# Designing a minibinder against a HAD domain protein from Paraburkholderia

Target, a HAD domain-containing protein or possibly one domain of it: MNSVLYLGLEGLMIPWHASGPVLSDERKCTSSVTDLSSTIVDAVLKHPDIAIVLNSWWVATYGYRRLLYALPDEIARRTVGSTTRGNRMHRSHGQPPTRADMLRSDIARRNPERLTILDAYHSAIPFEYLPRALTLSTGSSLNVKTFCSRLDELLTTDS

Starting minibinder, 65 residues: MFSEFLKGFTEEEFEKAVNEVLKEFVENGEYSKDDLKSKIEDMSEEAYNDVLQEVLWRLYYLARQ

The predicted pose of the binder on its target:
Amino acid sequence: MNSVLYLGLEGLMIPWHASGPVLSDERKCTSSVTDLSSTIVDAVLKHPDIAIVLNSWWVATYGYRRLLYALPDEIARRTVGSTTRGNRMHRSHGQPPTRADMLRSDIARRNPERLTILDAYHSAIPFEYLPRALTLSTGSSLNVKTFCSRLDELLTTDS
Amino acid sequence: MFSEFLKGFTEEEFEKAVNEVLKEFVENGEYSKDDLKSKIEDMSEEAYNDVLQEVLWRLYYLARQ
């Protein structure tokens, strides 16, 4: 059975050199920026059958391959693509797609047997996929244990 | 960068998947024949990324059957 994790990046991870990779001590960034990369890596490692598809404006901004080099290796090696396609901009008629639009299009094309959507922002989640999505709460502190438990539940098949 | 999902596939299997994707991209109108080169390394970065991503998806899908 295939299982896809649609992975948002904005608000969930700090890629490469948000503070410079050489001078960026992961510990020094804890007070001002949410970075769940180690938590997401741990979840990905527990679920060896998942493939990752990136859903992020950073793909267009930085380029797909350059972005992969900035992500943890455990995520990059499991990534099969992104929701951004090279020729999709030629199909748009005046209105840019939202990240939710990009998710719908990619899900329709890949038709995965199981999917999970992880994104910091509720607005990125197509309405019909809310039961398969995990977002960050607004207005309250992040409970990392609850986040991990919910992510693991979504990535796990019924048993 | 090395995808986990290329393990266990021969060069011949990879090349077959590439050729199938190229044919479909032209037939579906996503690319013209002039946009896609006979060698994947001669394509634009955009076209190369689209072809490689679709190939990886197909190989992942096959391994999960």

The target site combined an arginine-rich surface (Arg65, Arg77, Arg78, Arg85, Arg109, Arg110) with a nonpolar patch around Val4, Ala51 and Val80. The binder met it mainly through helix 2, its N-terminal loop and the loop around its Glu30. Nothing here was made or assayed, so all structures and binding effects are computational predictions. Every mutation was made in the binder, on the best design so far.

## Along helix 2

The first mutant, Tyr48Lys with Leu56Lys, scored far below the starting design. Binder Tyr48 had rested on target Arg65 and Leu56 on target Val80, but the mutant could not be placed reliably. Lysine probably suited neither a positive neighbour nor a nonpolar one.

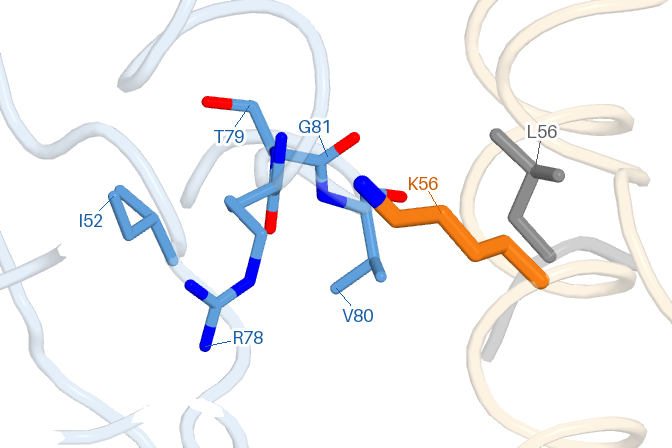
Leu56Lys overlaid on the earlier pose near target Arg78, Thr79 and Val80, with the old side chain gray, the new one orange and target residues blue. Only one of the repeated predictions is pictured each time, with dashes for its possible hydrogen bonds; the discussion ignores those that don't recur across predictions.

Gln53Ile with Leu56Phe was predicted to be severely damaging, and gave no dependable pose. Binder Gln53 had hydrogen bonded to the backbone of target Ser82, which an isoleucine side chain cannot do. Phenylalanine may also have been too bulky against target Val80.

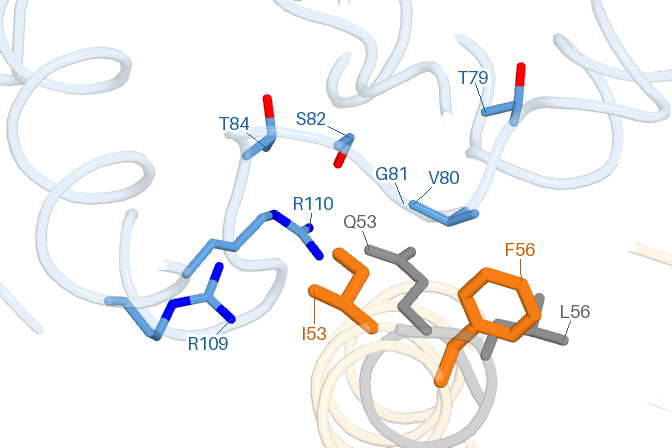
Gln53Ile and Leu56Phe beside target Val80, Gly81 and Ser82.

Tyr48Lys with Asp50Glu was far inferior by the score, its placement also uncertain. Lysine again replaced the ring lying on target Arg65, while the longer acid may have disturbed binder Asp50's hydrogen bond to the backbone of target Gly86.

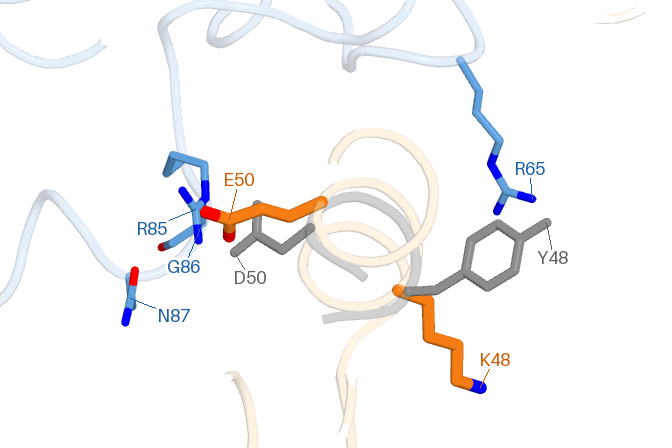
Asp50Glu and Tyr48Lys overlaid on the earlier pose near target Arg65 and Gly86.

Tyr60Trp was expected to be a much weaker binder. Binder Tyr60 had lain against target Asn2 and Ala51 and hydrogen bonded to the backbones of target Ser3 and Asp49. This mutation alone left no convincing complex, suggesting that the larger ring, lacking a hydroxyl, could not reproduce that fit.

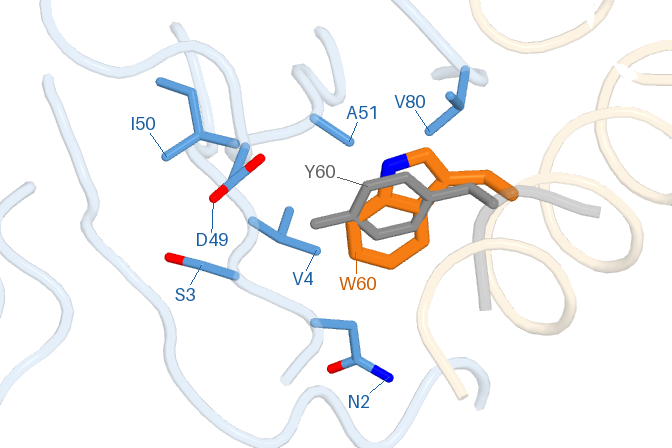
Tyr60Trp among target Asn2, Ser3, Asp49 and Ala51.

## The binder's loops and the target's N-terminal region

Ser3Thr with Tyr31His scored far below the starting design and had no trustworthy pose. Binder Ser3 had only grazed target Arg77, while Tyr31 had leaned on target Asn87. The smaller histidine may have covered it less well, but such modest contacts hardly explained the drop.

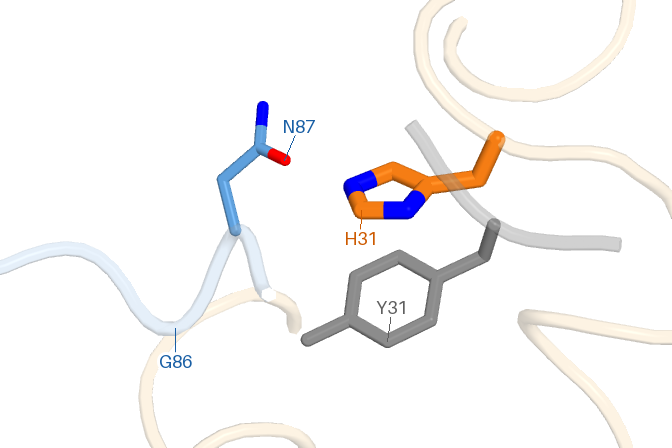
Tyr31His near target Gly86 and Asn87.

Glu30Met with Asp50Ser was inferior by the score. It removed acids that had held target Arg85 by a salt bridge and the target Gly86 backbone by a hydrogen bond. The binder adopted another pose, with its Met30 against target Glu10, Trp57, Arg99 and Tyr121, and its Ser50 just brushing target Ser123. The acids may have helped fix the original orientation.

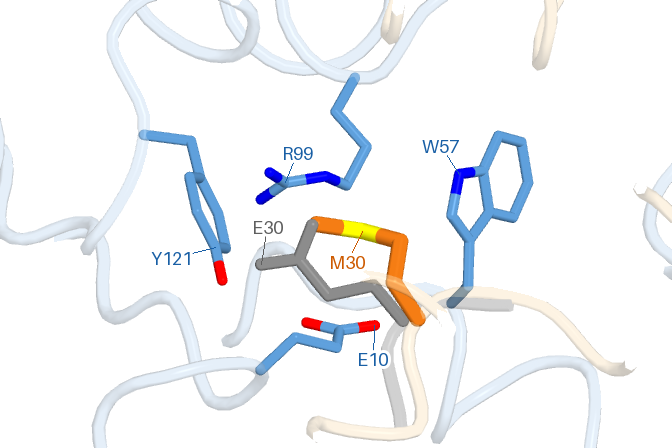
Glu30Met in superposed binders, with target Glu10, Trp57, Arg99 and Tyr121.

Met1Val with Phe25Tyr was predicted to be highly damaging. Binder Met1 had reached target Leu68, Tyr69 and Ala76, whereas Phe25 had scarcely met target Arg85. Valine's shorter reach was a plausible cause, though the mutant's position was too uncertain to check.

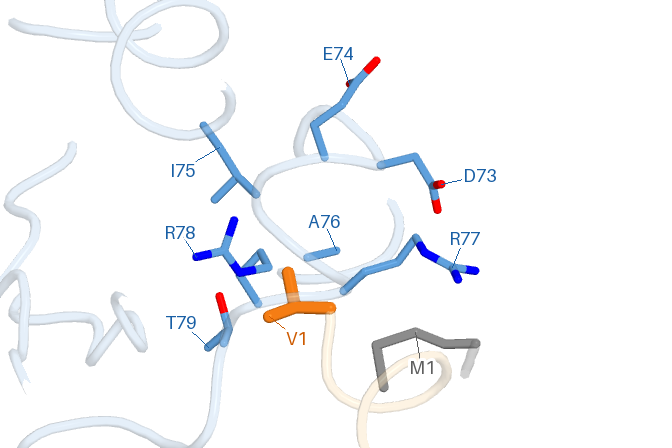
Met1Val overlaid on the earlier pose near target Ala76, Arg77 and Arg78.

Tyr48Gln with Tyr60Phe was expected to bind much more weakly, and no reliable arrangement emerged. Glutamine removed the ring on target Arg65, and phenylalanine lacked the hydroxyl for bonding to target Ser3 and Asp49. As with Tyr60Trp, being aromatic may not have been enough.

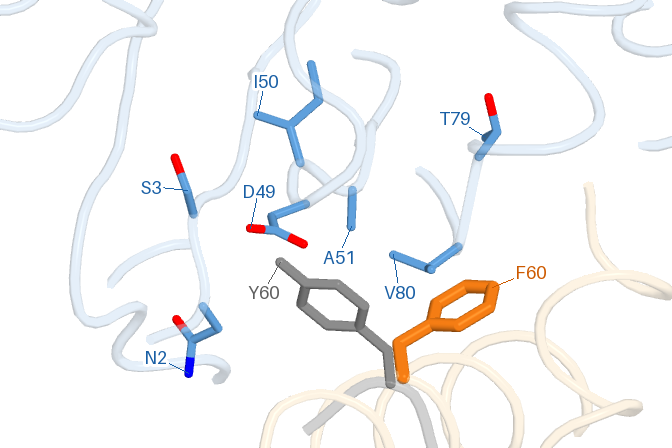
Tyr60Phe overlaid on the earlier pose near target Ser3, Asp49 and Ala51.

Glu4Asp scored above the starting design and became the best design so far. Like the glutamate, binder Asp4 lay against target Arg77 and Arg78 and made a backbone hydrogen bond with Arg77, but it added a salt bridge to that arginine. The shorter side chain apparently placed its charge better, outweighing the loss of binder Met1's backbone hydrogen bond to target Tyr69.

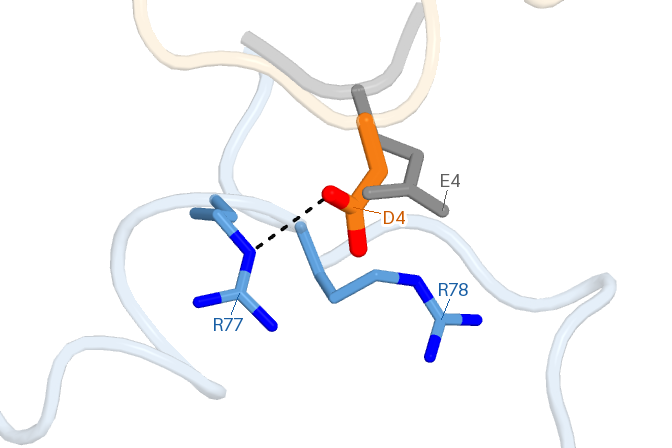
Glu4Asp beside target Arg77 and Arg78.

## Helix 2 from its start to its C-terminal end

Glu45Asp with Asn49Phe was predicted to be advantageous, and both were carried forward. Binder position 45 lost its salt bridge to target Arg65, and position 49 its hydrogen bond to the same residue. In exchange, Phe49 spread over target Val59, Tyr64, Ser82 and Thr84 to Gly86, and binder Glu30 and Tyr31 engaged target Asn87. The broader packing probably paid for the lost polar contacts, although neither mutation was tried alone.

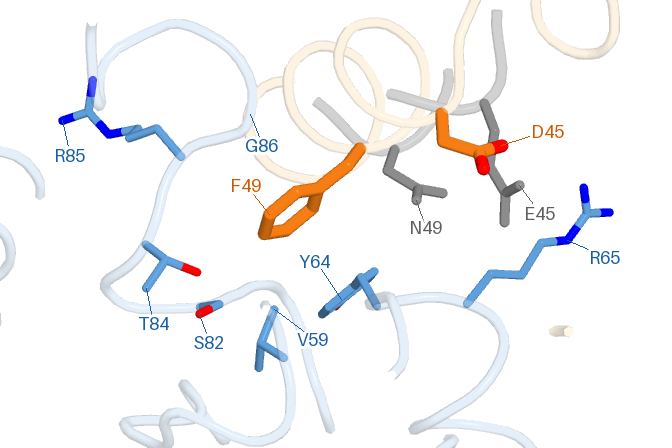
Asn49Phe and Glu45Asp with target Val59, Tyr64, Arg65 and Arg85.

Arg64Met was predicted to be tolerated, scoring about level with the best design so far, and was not kept. Binder Met64 lay on target Asn2 and Asp49 as the arginine had, and added a backbone hydrogen bond with target Met1. Positive charge seemed dispensable here.

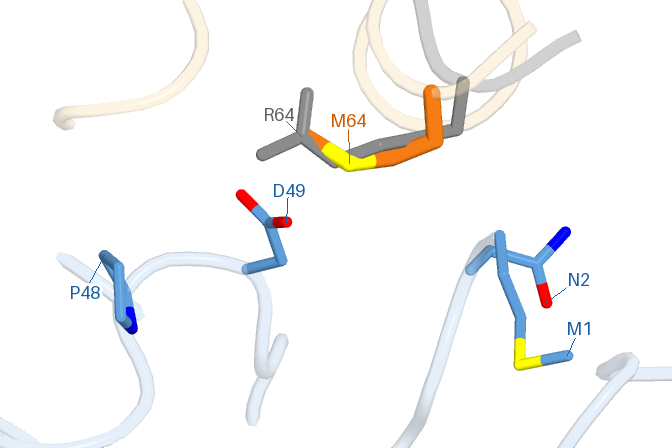
Arg64Met beside target Met1, Asn2 and Asp49.

## Around the target's Val80 to Met89 stretch

Glu30Leu with Asp50Glu scored below the best design so far. Binder position 30 traded a hydrogen bond to the target Asn87 backbone for contact with target Met89. Binder Glu50 kept the bond to target Gly86 and gained a salt bridge with target Arg85, but lost the bond to Asn87. Binder Gln53 also let go of target Thr84. The new contacts apparently did not make up for these backbone bonds.

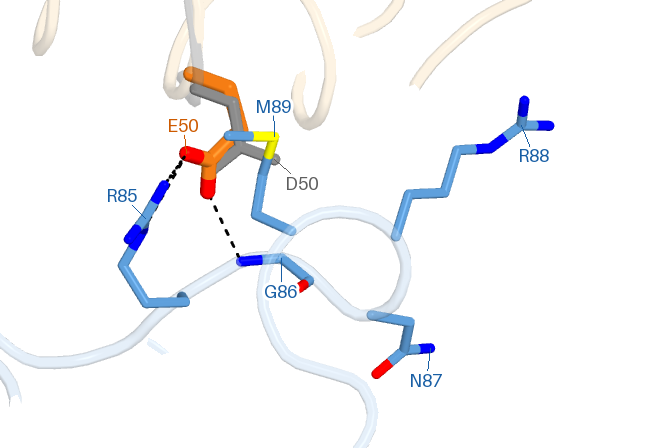
Asp50Glu with target Arg85, Gly86, Asn87 and Met89.

Glu46His with Gln53Glu was far inferior by the score and could not be positioned with confidence. Binder Glu46 had touched target Gly86, and Gln53 had bonded to target Arg110 and the backbones of target Ser82 and Thr84. Glutamate matches glutamine in length but cannot donate hydrogen bonds, which may have mattered more than the attraction of nearby arginines.

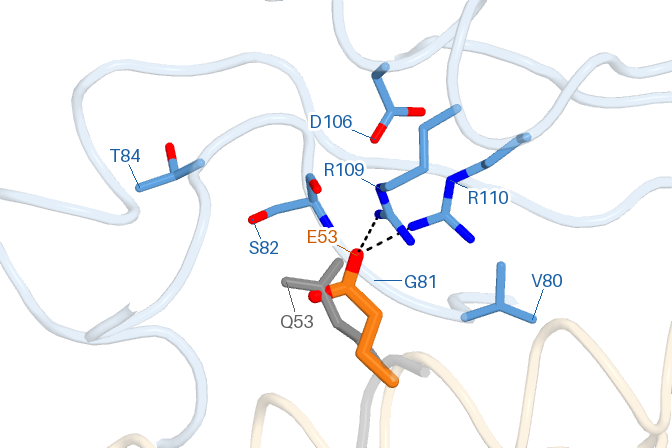
Gln53Glu among target Ser82, Thr84, Arg109 and Arg110.

Glu30Asp with Leu56Asn was expected to be a weaker binder. Binder Asp30 lost the hydrogen bond to target Asn87 and found no lasting partner, and binder Asp4 slipped off target Arg78. Binder Asn56 still touched target Val80, but a polar amide was probably a poorer match for valine than leucine had been.

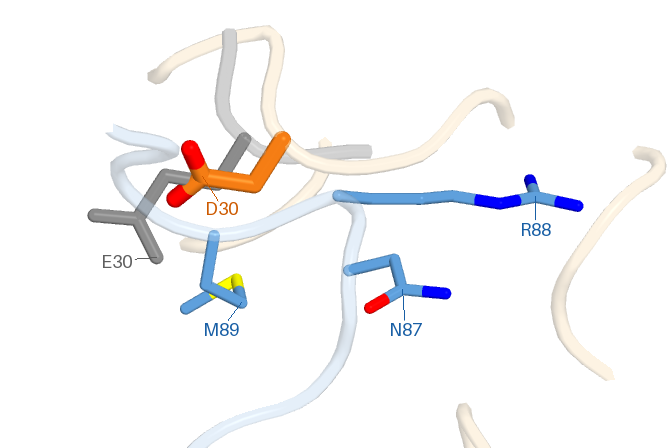
Glu30Asp near target Asn87, Arg88 and Met89.

Gln53Asn with Arg64Lys scored far below the best design so far. Binder Lys64 formed a salt bridge with target Asp49, but the shorter Asn53 bonded to target Tyr64 instead of Ser82, Thr84 and Arg110. Binder Glu30 and Tyr48 also lost their holds on target Asn87 and Arg65. Since position 64 had accepted methionine, the shortened amide was the likelier cause.

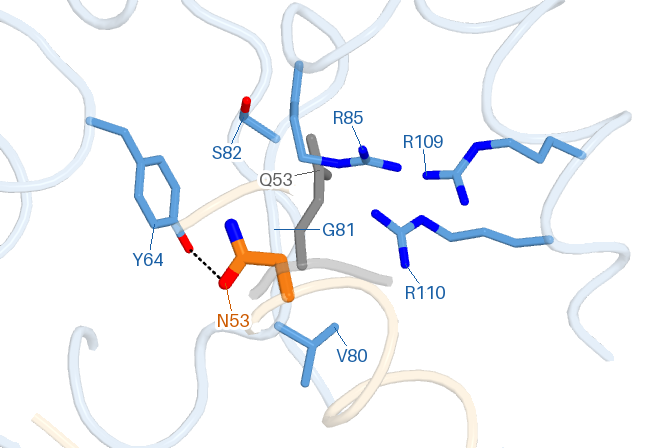
Gln53Asn with target Tyr64, Val80, Ser82 and Arg110.

Asp34Glu with Phe49Asp was superior by the score, and both were kept. Binder position 34 had no steady target contact before or after. Binder Asp49 gave up the ring's broad packing for a salt bridge with target Arg65 and a hydrogen bond to the target Tyr64 backbone. Binder Glu46 and Asp50 gained salt bridges to target Arg88, while Glu30 and Tyr31 left target Asn87. Charge pairing appeared to serve this region even better than aromatic packing.

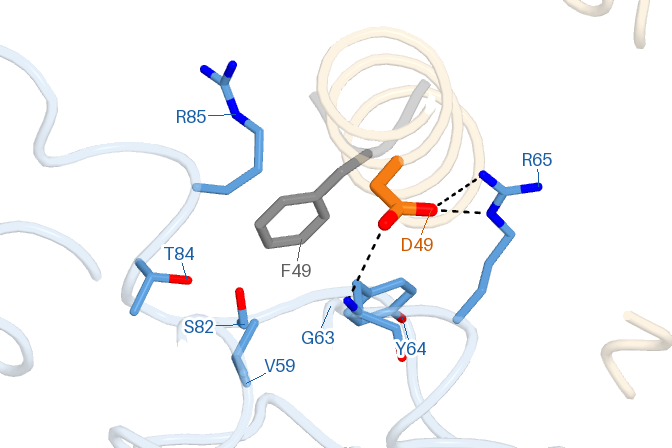
Phe49Asp with target Tyr64, Arg65 and Arg85.

## The final interface

That last mutant was the best overall: MFSDFLKGFTEEEFEKAVNEVLKEFVENGEYSKEDLKSKIEDMSDEAYDDVLQEVLWRLYYLARQ

It differed from the start by Glu4Asp, Asp34Glu, Glu45Asp and Asn49Asp, scored far above it, and had a confidently predicted interface.

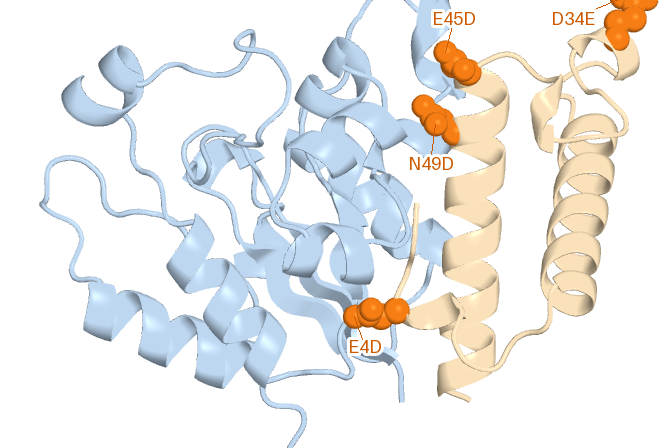
The final complex, with the target pale blue, the binder pale orange and side chains changed from the start as orange spheres.

The predictions favored acids facing the target's arginines. In the final model, binder Asp4 paired with Arg77, Asp45 and Asp49 with Arg65, Glu46 and Asp50 with Arg88, Glu30 with Arg85, and Glu54 with Arg85 and Arg109. Length mattered as well as charge, since aspartate outscored glutamate at position 4. Position 49 could also use an aromatic ring, though the design with aspartate scored higher.

Between these charges, the models favored keeping binder Gln53 as a long, neutral hydrogen-bonding residue at target Ser82, and Tyr60 with its hydroxyl at the target Ser3 and Asp49 backbones. They also favored Leu56 on target Val80, Tyr48 on target Arg65 and Met1 on target Leu68 and Tyr69. Binder Phe5 and Trp57 covered the nonpolar patch but were never varied, and position 64 did not need its charge.

The changes to avoid, by these predictions, were tryptophan or phenylalanine at binder position 60, a shorter, acidic or nonpolar residue at 53, a polar or bulkier one at 56, lysine or glutamine at 48, and replacement of Glu30 or Asp50. Apart from Tyr60Trp, these warnings came from paired mutations, so each position's share remained uncertain.